# Antibody Fv variants against MLP328

The target was MLP-like protein 328 (MLP328) from Arabidopsis thaliana.

Target sequence: MATSGTYVTEVPLKGSAEKHYKRWRSENHLFPDAIGHHIQGVTIHDGEWDSHGAIKIWNYTCDGKPEVFKERREIDDENMAVTFRGLEGHVMEQLKVYDVIFQFIQKSPDDIICKITMIWEKQNDDMPEPSNYMKFVKSLAADMDDHVLKA

Starting Fv, with heavy (HC) and light (LC) chains each numbered sequentially: VH: EVQLVQSGAEVKKPGSSVKVSCKASGYEFRTYAIGWVRQAPGQGLEWMGWIIPFFGTADYAQKFQGRVTITADESTTTAYMELSGLTSDDTAVYYCARYGPDIDGMDVWGQGTTVTVSS VL: EIVLTQSPDFQSVTPKEKVTITCRASQSIYKFLHWYQQKPDQPPKLLIKYASQSFSGVPSRFSGSGSGTDFTLTINGLEAEDAGTYYCHQQSRNPYTFGPGTKVDIK

Predicted starting complex, target first:
Amino acid sequence: MATSGTYVTEVPLKGSAEKHYKRWRSENHLFPDAIGHHIQGVTIHDGEWDSHGAIKIWNYTCDGKPEVFKERREIDDENMAVTFRGLEGHVMEQLKVYDVIFQFIQKSPDDIICKITMIWEKQNDDMPEPSNYMKFVKSLAADMDDHVLKA
Amino acid sequence: EVQLVQSGAEVKKPGSSVKVSCKASGYEFRTYAIGWVRQAPGQGLEWMGWIIPFFGTADYAQKFQGRVTITADESTTTAYMELSGLTSDDTAVYYCARYGPDIDGMDVWGQGTTVTVSS
Amino acid sequence: EIVLTQSPDFQSVTPKEKVTITCRASQSIYKFLHWYQQKPDQPPKLLIKYASQSFSGVPSRFSGSGSGTDFTLTINGLEAEDAGTYYCHQQSRNPYTFGPGTKVDIK
């Protein structure tokens, strides 16, 4: 029975790794407009939209259930990766560690992948593994693809 | 079905405090922010602060920092706003309002609580 | 703190005509701009959210546009019941501020 772990998946996307990275790094204000059935709101709690160390609050729907989540982000421009470190929220009732890394990797002129790494630890042995949240974040990346392409 | 019901009107002396309650019903109280907005007679709307009950900590407008305390009690689904050091400039109608499922904007408002500060 | 300004302060308008109200922010608020209508002795009511999205039940004559620092509320075909004060409100950066309001009367 695993009480902690790391999930890794890759989501194939189209276009420019830099444009996708910019969306996740700096342009979270566009998420409700782009994927509003998943993300209903993003607000700044501390910092700026594009700041390393900023704290943002997300309102989203996962498995038909509305949730709220507070995270601190870390920006790694050299690797085109942004880490969302979980601070508070519905997910943190299940998990005491919840860190999600989105890394954008150019594979060819028009093909990229989003490598999603989720580092997690359960609040206690009775909590489920966060496979539903991994499924959720995969769908965010996949559904954002069209909006970035049209930009 | 979503409702915010506020406590009744109050008359206060300068230097005292007021605590206004906002009873919420018909939705998942802890998930959505409740904001507090006041309006002095004949004046515009002034945002005071908000709380997401799940998080239990509030954010305040700088003007009110140190004088306002916003809290939420999940067990009674009630939010509170307490303003201290009252002056005549604090005479206003005080509203609570919910940031609903869309998050963008305050979609349900309380009826307002008139606070009059007079000597 | 982000300052919102509104123009005009006051408008007296013949029924069925177009009303245009502008809101300007002191720095970019992206699309985090909402519009409210307030009638005398009533709480405000949300009209337009996220710059341009109509709130549920709002008549189609109300529309919003803009992004960044410049935003517009349009009432296309003013009705008598639309008299009141209109406020813009930004939700981009704490403290979330309101514009000073635009009063709309029926001529």

All structures and binding effects described here were computed rather than measured.

## Round 1: HC I103->H

Per the model, binding after HC I103->H moved sharply downward relative to the parent, here the starting design. The isoleucine, in CDR-H3, had rested against target Q40, G41 and N59. With the more polar histidine ring in its place, the Fv could not be positioned reliably on the target, so no particular contact could be blamed. The mutation was dropped.

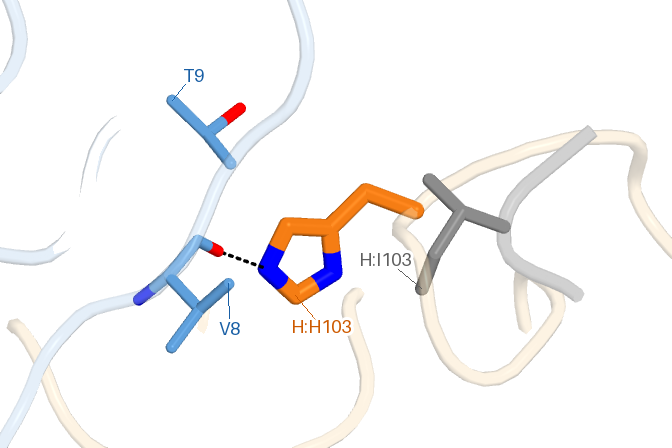
HC I103->H with the old binder overlaid on the new pose, showing the old side chain in gray, the new one in orange and target V8 and T9 in blue. The close-ups each come from a single predicted structure, whose polar contacts are dashed; the text goes by what most predictions agree on, which may be fewer bonds.

## Round 2: HC I103->S

Of the parent and the HC I103->S variant, neither was predicted to be the better binder. The small serine gave up the isoleucine's packing, and LC Y50 lost touch with target D33 and the backbone of target H29. In exchange, HC Y32 met target P66, HC W50 leaned on target T43, and HC D104 hydrogen-bonded to that same threonine. These shifts may have cancelled out, and the parent was kept.

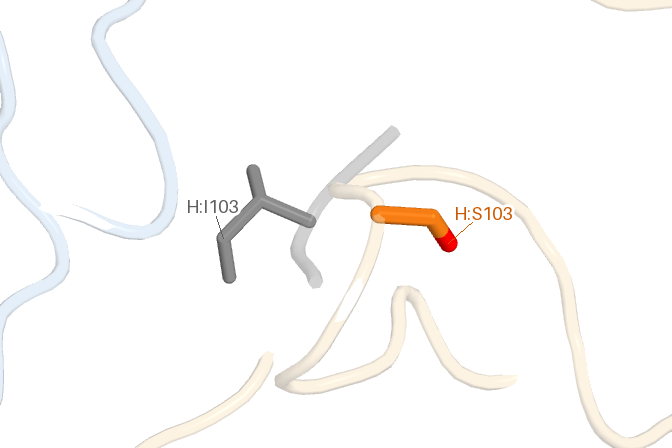
HC I103->S with the old binder overlaid on the new pose and no target residue near enough to draw.

## Round 3: HC I103->R

The computed binding outlook for HC I103->R was positive. The arginine formed no lasting contact to replace those with target Q40, G41 and N59, although HC Y32 settled against target P66. A flexible, charged side chain may have been comfortable facing solvent, but the contacts did not explain the gain, since the serine variant had also picked up P66. This variant became the parent.

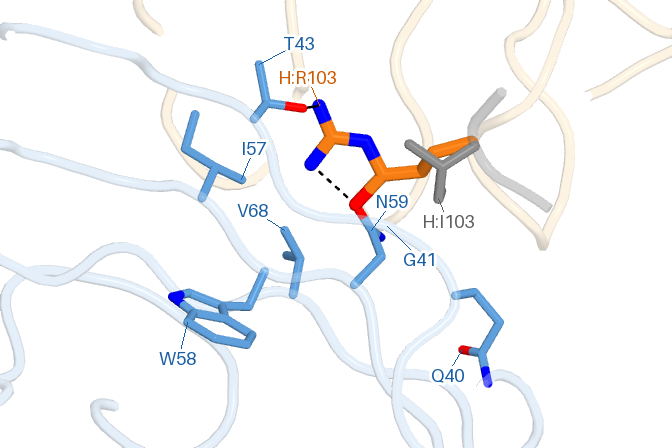
HC I103->R, shown with target residues including Q40, G41, T43, I57 and N59.

## Round 4: HC T31->N

In the model, the HC T31->N variant looked like a much worse binder than the parent. This CDR-H1 threonine had lain against target E67 and H90 and hydrogen-bonded to the histidine. The variant gave no dependable binding geometry. Asparagine can also form hydrogen bonds, so polarity alone was apparently not enough, and the reach and branched shape of threonine may have mattered. HC T31 stayed.

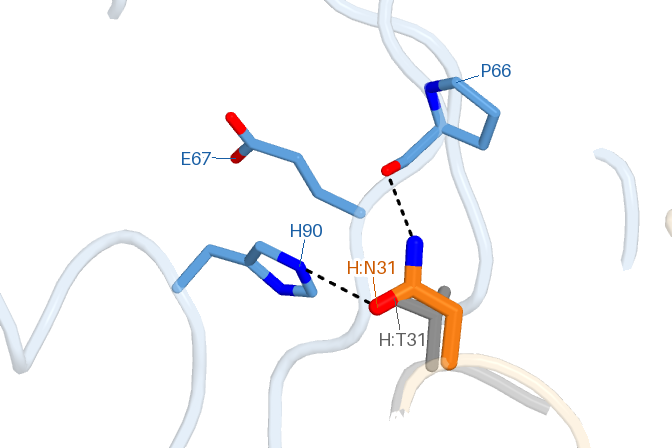
HC T31->N beside target P66, E67 and H90.

## Round 5: HC T31->F

Taken on its own, HC T31->F appeared to strongly disfavor predicted binding. Phenylalanine removed the hydroxyl available to target H90 and put a bulky ring in its place, and the arrangement of the complex again became uncertain. Together with the asparagine result, this suggested a snug site suited to a small hydrogen-bonding residue. The parent was unchanged.

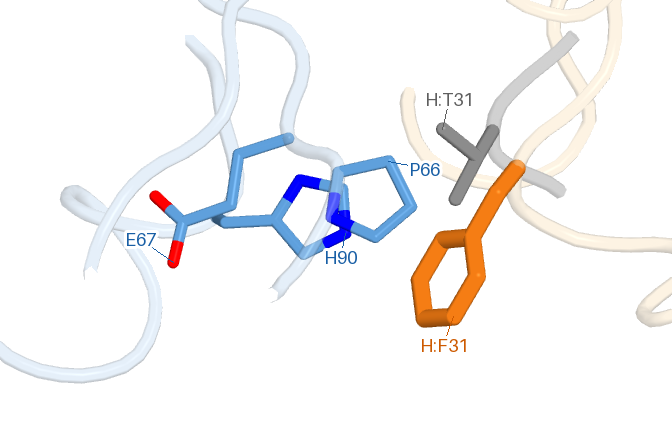
HC T31->F beside target P66, E67 and H90.

## Round 6: HC R103->N

The computed verdict on the HC R103->N variant was an impaired binder. Where the arginine had held no fixed partner, the asparagine touched target H37 and hydrogen-bonded to its backbone and to target T61. However, the Fv sat differently on the target, so these bonds belonged to another arrangement, apparently a less favorable one. HC R103 was retained.

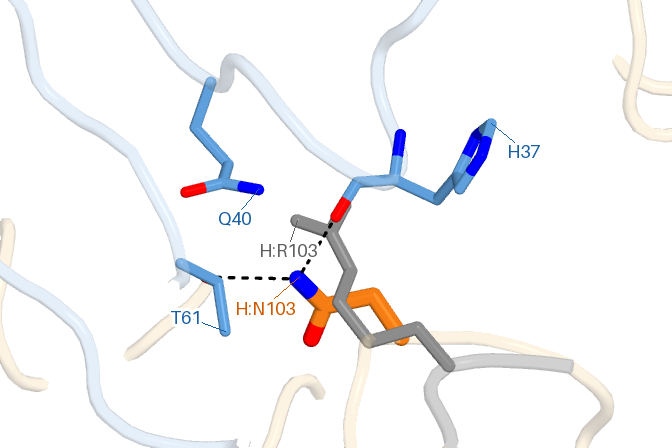
HC R103->N with the old binder overlaid on the new pose, near target H37, Q40 and T61.

## Round 7: HC D102->H

Modelled binding fell far below that of the parent after HC D102->H. The CDR-H3 aspartate had only grazed target Q40, whereas the histidine packed against it. HC R103 also reached target Q40 and G41 and hydrogen-bonded to the backbone of target V42. Meanwhile, HC T31 came away from target E67, and HC Y32 from target P66. Losing that CDR-H1 packing, or the negative charge, may have outweighed the added CDR-H3 contacts. The mutation was not kept.

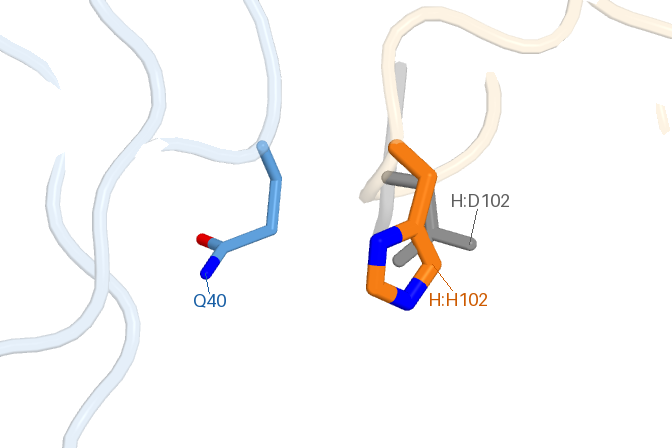
HC D102->H next to target Q40.

## Round 8: HC F54->I

Between the parent and the HC F54->I variant, the better predicted binder was the variant. The CDR-H2 phenylalanine had covered target V68, G89, H90 and E93. The smaller isoleucine kept only the helical residues H90 and E93, while neighboring HC F55 took over G89. Farther off, target D33 gained a salt bridge with HC R103 and a hydrogen bond with LC Y50. A more compact hydrophobic side chain may have let the Fv seat better overall. The mutation was carried forward alongside HC R103.

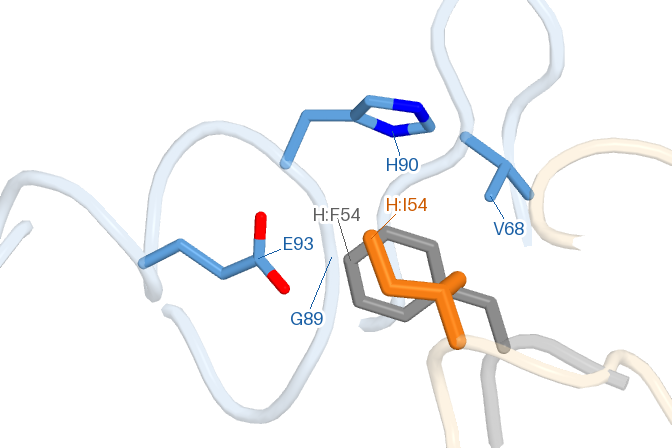
HC F54->I with target V68, G89, H90 and E93.

## Round 9: HC R103->I

For HC R103->I, a return to the starting residue, the predicted outlook was negative. The isoleucine nestled against target G41, T43, I57, W58 and N59, and HC T31, HC W50 and LC S92 added contacts of their own. Gone were the arginine's contact with target P32 and its salt bridge to target D33, which also lost its links to LC K31 and LC Y50. In this parent, the polar network around D33 may have been worth more than the extra packing. The arginine stayed.

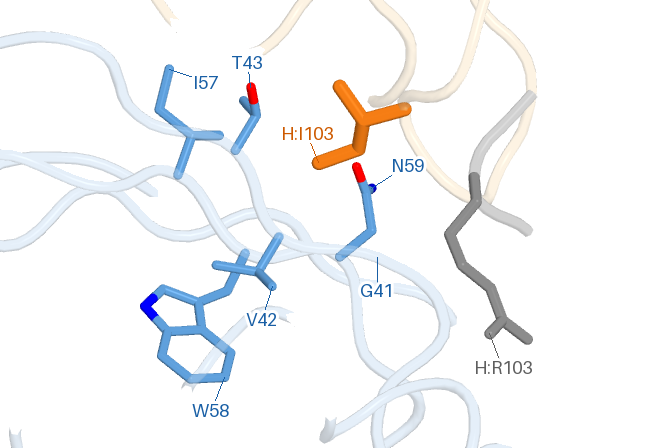
HC R103->I with the old binder overlaid on the new pose, near target G41, V42, T43, I57, W58 and N59.

## Round 10: HC Y32->M

The HC Y32->M variant looked like a far weaker binder than the parent in the prediction. The CDR-H1 tyrosine had merely brushed target P66, yet with methionine no trustworthy complex emerged. So light a contact did not account for the loss. The aromatic ring may have braced the surrounding loops in a way that a flexible side chain could not. The parent stood.

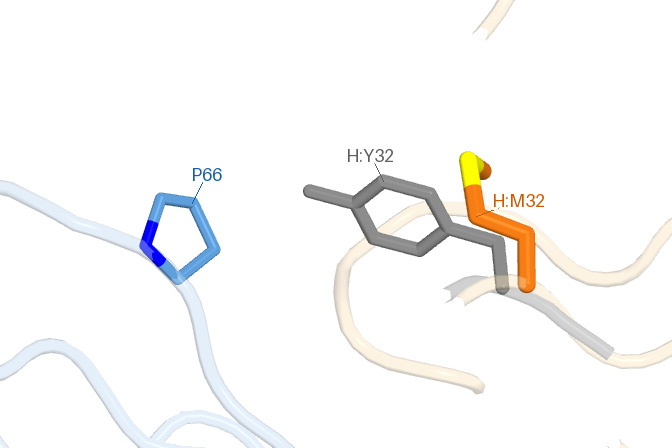
HC Y32->M next to target P66.

## Round 11: LC N94->I

By itself, LC N94->I appeared to greatly favor modelled binding. This CDR-L3 position kept its backbone-to-backbone hydrogen bond with target I44, and the isoleucine added packing against target H45. Nearby, LC S92 gained a hydrogen bond to target W49. Beta-branched residues prefer an extended backbone, so isoleucine may have steadied the loop along the target strand while covering the histidine ring. The variant became the parent, retaining HC I54 and HC R103.

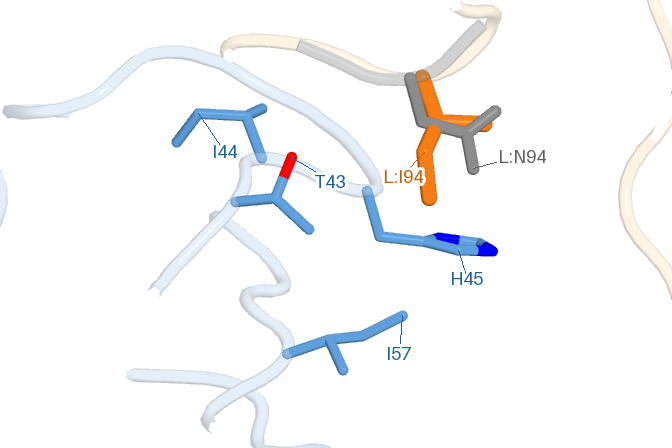
LC N94->I with target T43, I44, H45 and I57.

## Round 12: HC I54->R

The model's verdict on HC I54->R was a severely impaired binder. The isoleucine had sat against target H90 and E93. Although arginine could in principle pair with that glutamate, no reliable placement of the Fv was found. Both phenylalanine and isoleucine had supported a defined interface, which suggested that the site preferred a nonpolar residue. HC I54 was kept.

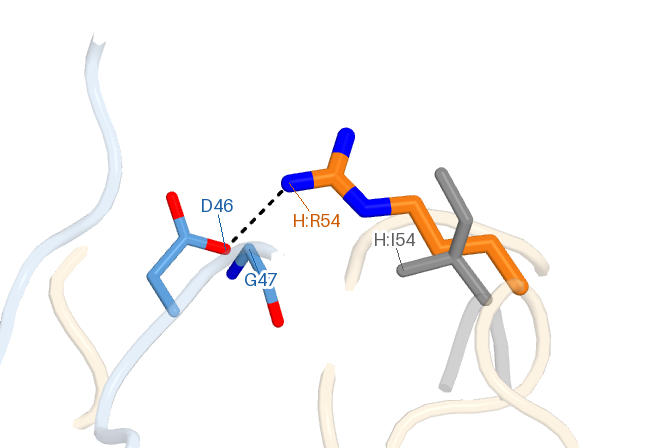
HC I54->R with the old binder overlaid on the new pose, near target D46 and G47.

## Round 13: HC R103->N

Per the model, HC R103->N moved binding neither up nor down from the current parent, in which the arginine had no persistent target contact. The asparagine touched and hydrogen-bonded to target N59, HC D102 met target Q40, and LC Y50 met target P32. Against that, HC T31 lost target P66 and E67, and LC Y50 lost its hydrogen bond to target D33. The contrast with round 6 suggested that this mutation's effect depended on the rest of the Fv. It was not adopted.

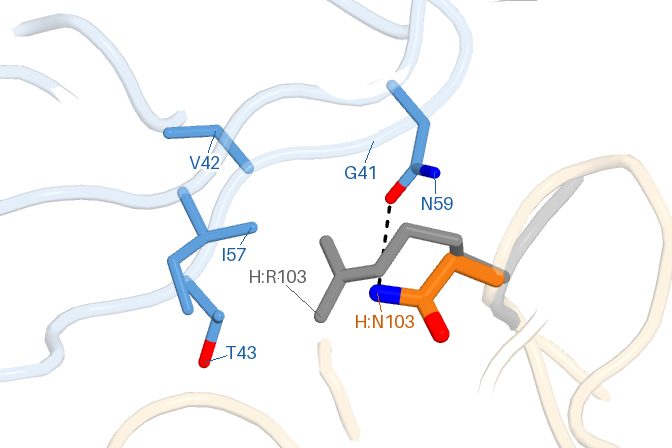
HC R103->N with target G41, V42, T43, I57 and N59.

## Round 14: HC D104->L

Of the parent and the HC D104->L variant, neither emerged as the better predicted binder. The CDR-H3 aspartate had no stable partner on the target, and the leucine only skimmed target Q40 and G41. HC D102 gained contact with Q40, while HC R103 hydrogen-bonded to Q40 and the backbone of target Y60. These gains were perhaps offset as HC T31 parted from target E67 and LC S92 lost its bond to target W49. The parent was kept.

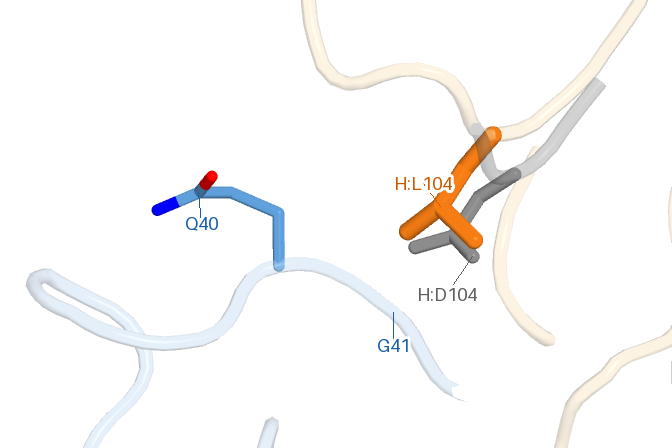
HC D104->L beside target Q40 and G41.

## HC F54->I + HC I103->R + LC N94->I

The best design of the series was the round 11 variant, HC F54->I + HC I103->R + LC N94->I. It was predicted to bind far better than the starting Fv, and its interface was modelled with confidence.

Final sequence: VH: EVQLVQSGAEVKKPGSSVKVSCKASGYEFRTYAIGWVRQAPGQGLEWMGWIIPIFGTADYAQKFQGRVTITADESTTTAYMELSGLTSDDTAVYYCARYGPDRDGMDVWGQGTTVTVSS VL: EIVLTQSPDFQSVTPKEKVTITCRASQSIYKFLHWYQQKPDQPPKLLIKYASQSFSGVPSRFSGSGSGTDFTLTINGLEAEDAGTYYCHQQSRIPYTFGPGTKVDIK

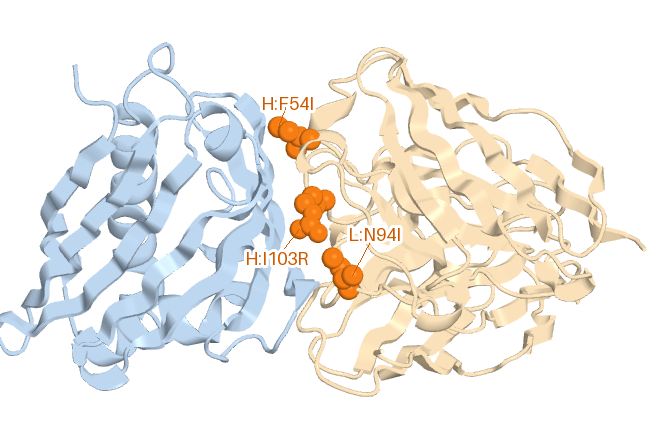
The whole final complex, with the target in pale blue, the binder in pale orange and the side chains that differ from the start as orange spheres.

## What the predictions favored

On the heavy chain, the predictions favored a hydrophobic CDR-H2. HC I52 and F55 covered target I57 and V68, and isoleucine was the best residue tried at HC 54, against target H90 and E93. Beside them, HC R30 paired with E93 and the small, hydroxyl-bearing HC T31 bonded to H90.

On the light chain, they favored a branched hydrophobic residue at LC 94 against target H45, within a CDR-L3 whose backbone bonded to target T43 and I44. Aromatic LC Y30 and F32 lay on target H29 and W49, and basic LC K31 and R93 paired with target D33 and E48, respectively, though these positions were never varied.

Arginine was preferred at HC 103, despite its inconstant contacts and a tie with asparagine in the final background. The changes to avoid, as modelled, were asparagine or phenylalanine at HC 31, methionine at HC 32, arginine at HC 54, and histidine at HC 102 or 103. Extra CDR-H3 contacts brought no predicted benefit when they came at the expense of CDR-H1 packing or the network around target D33.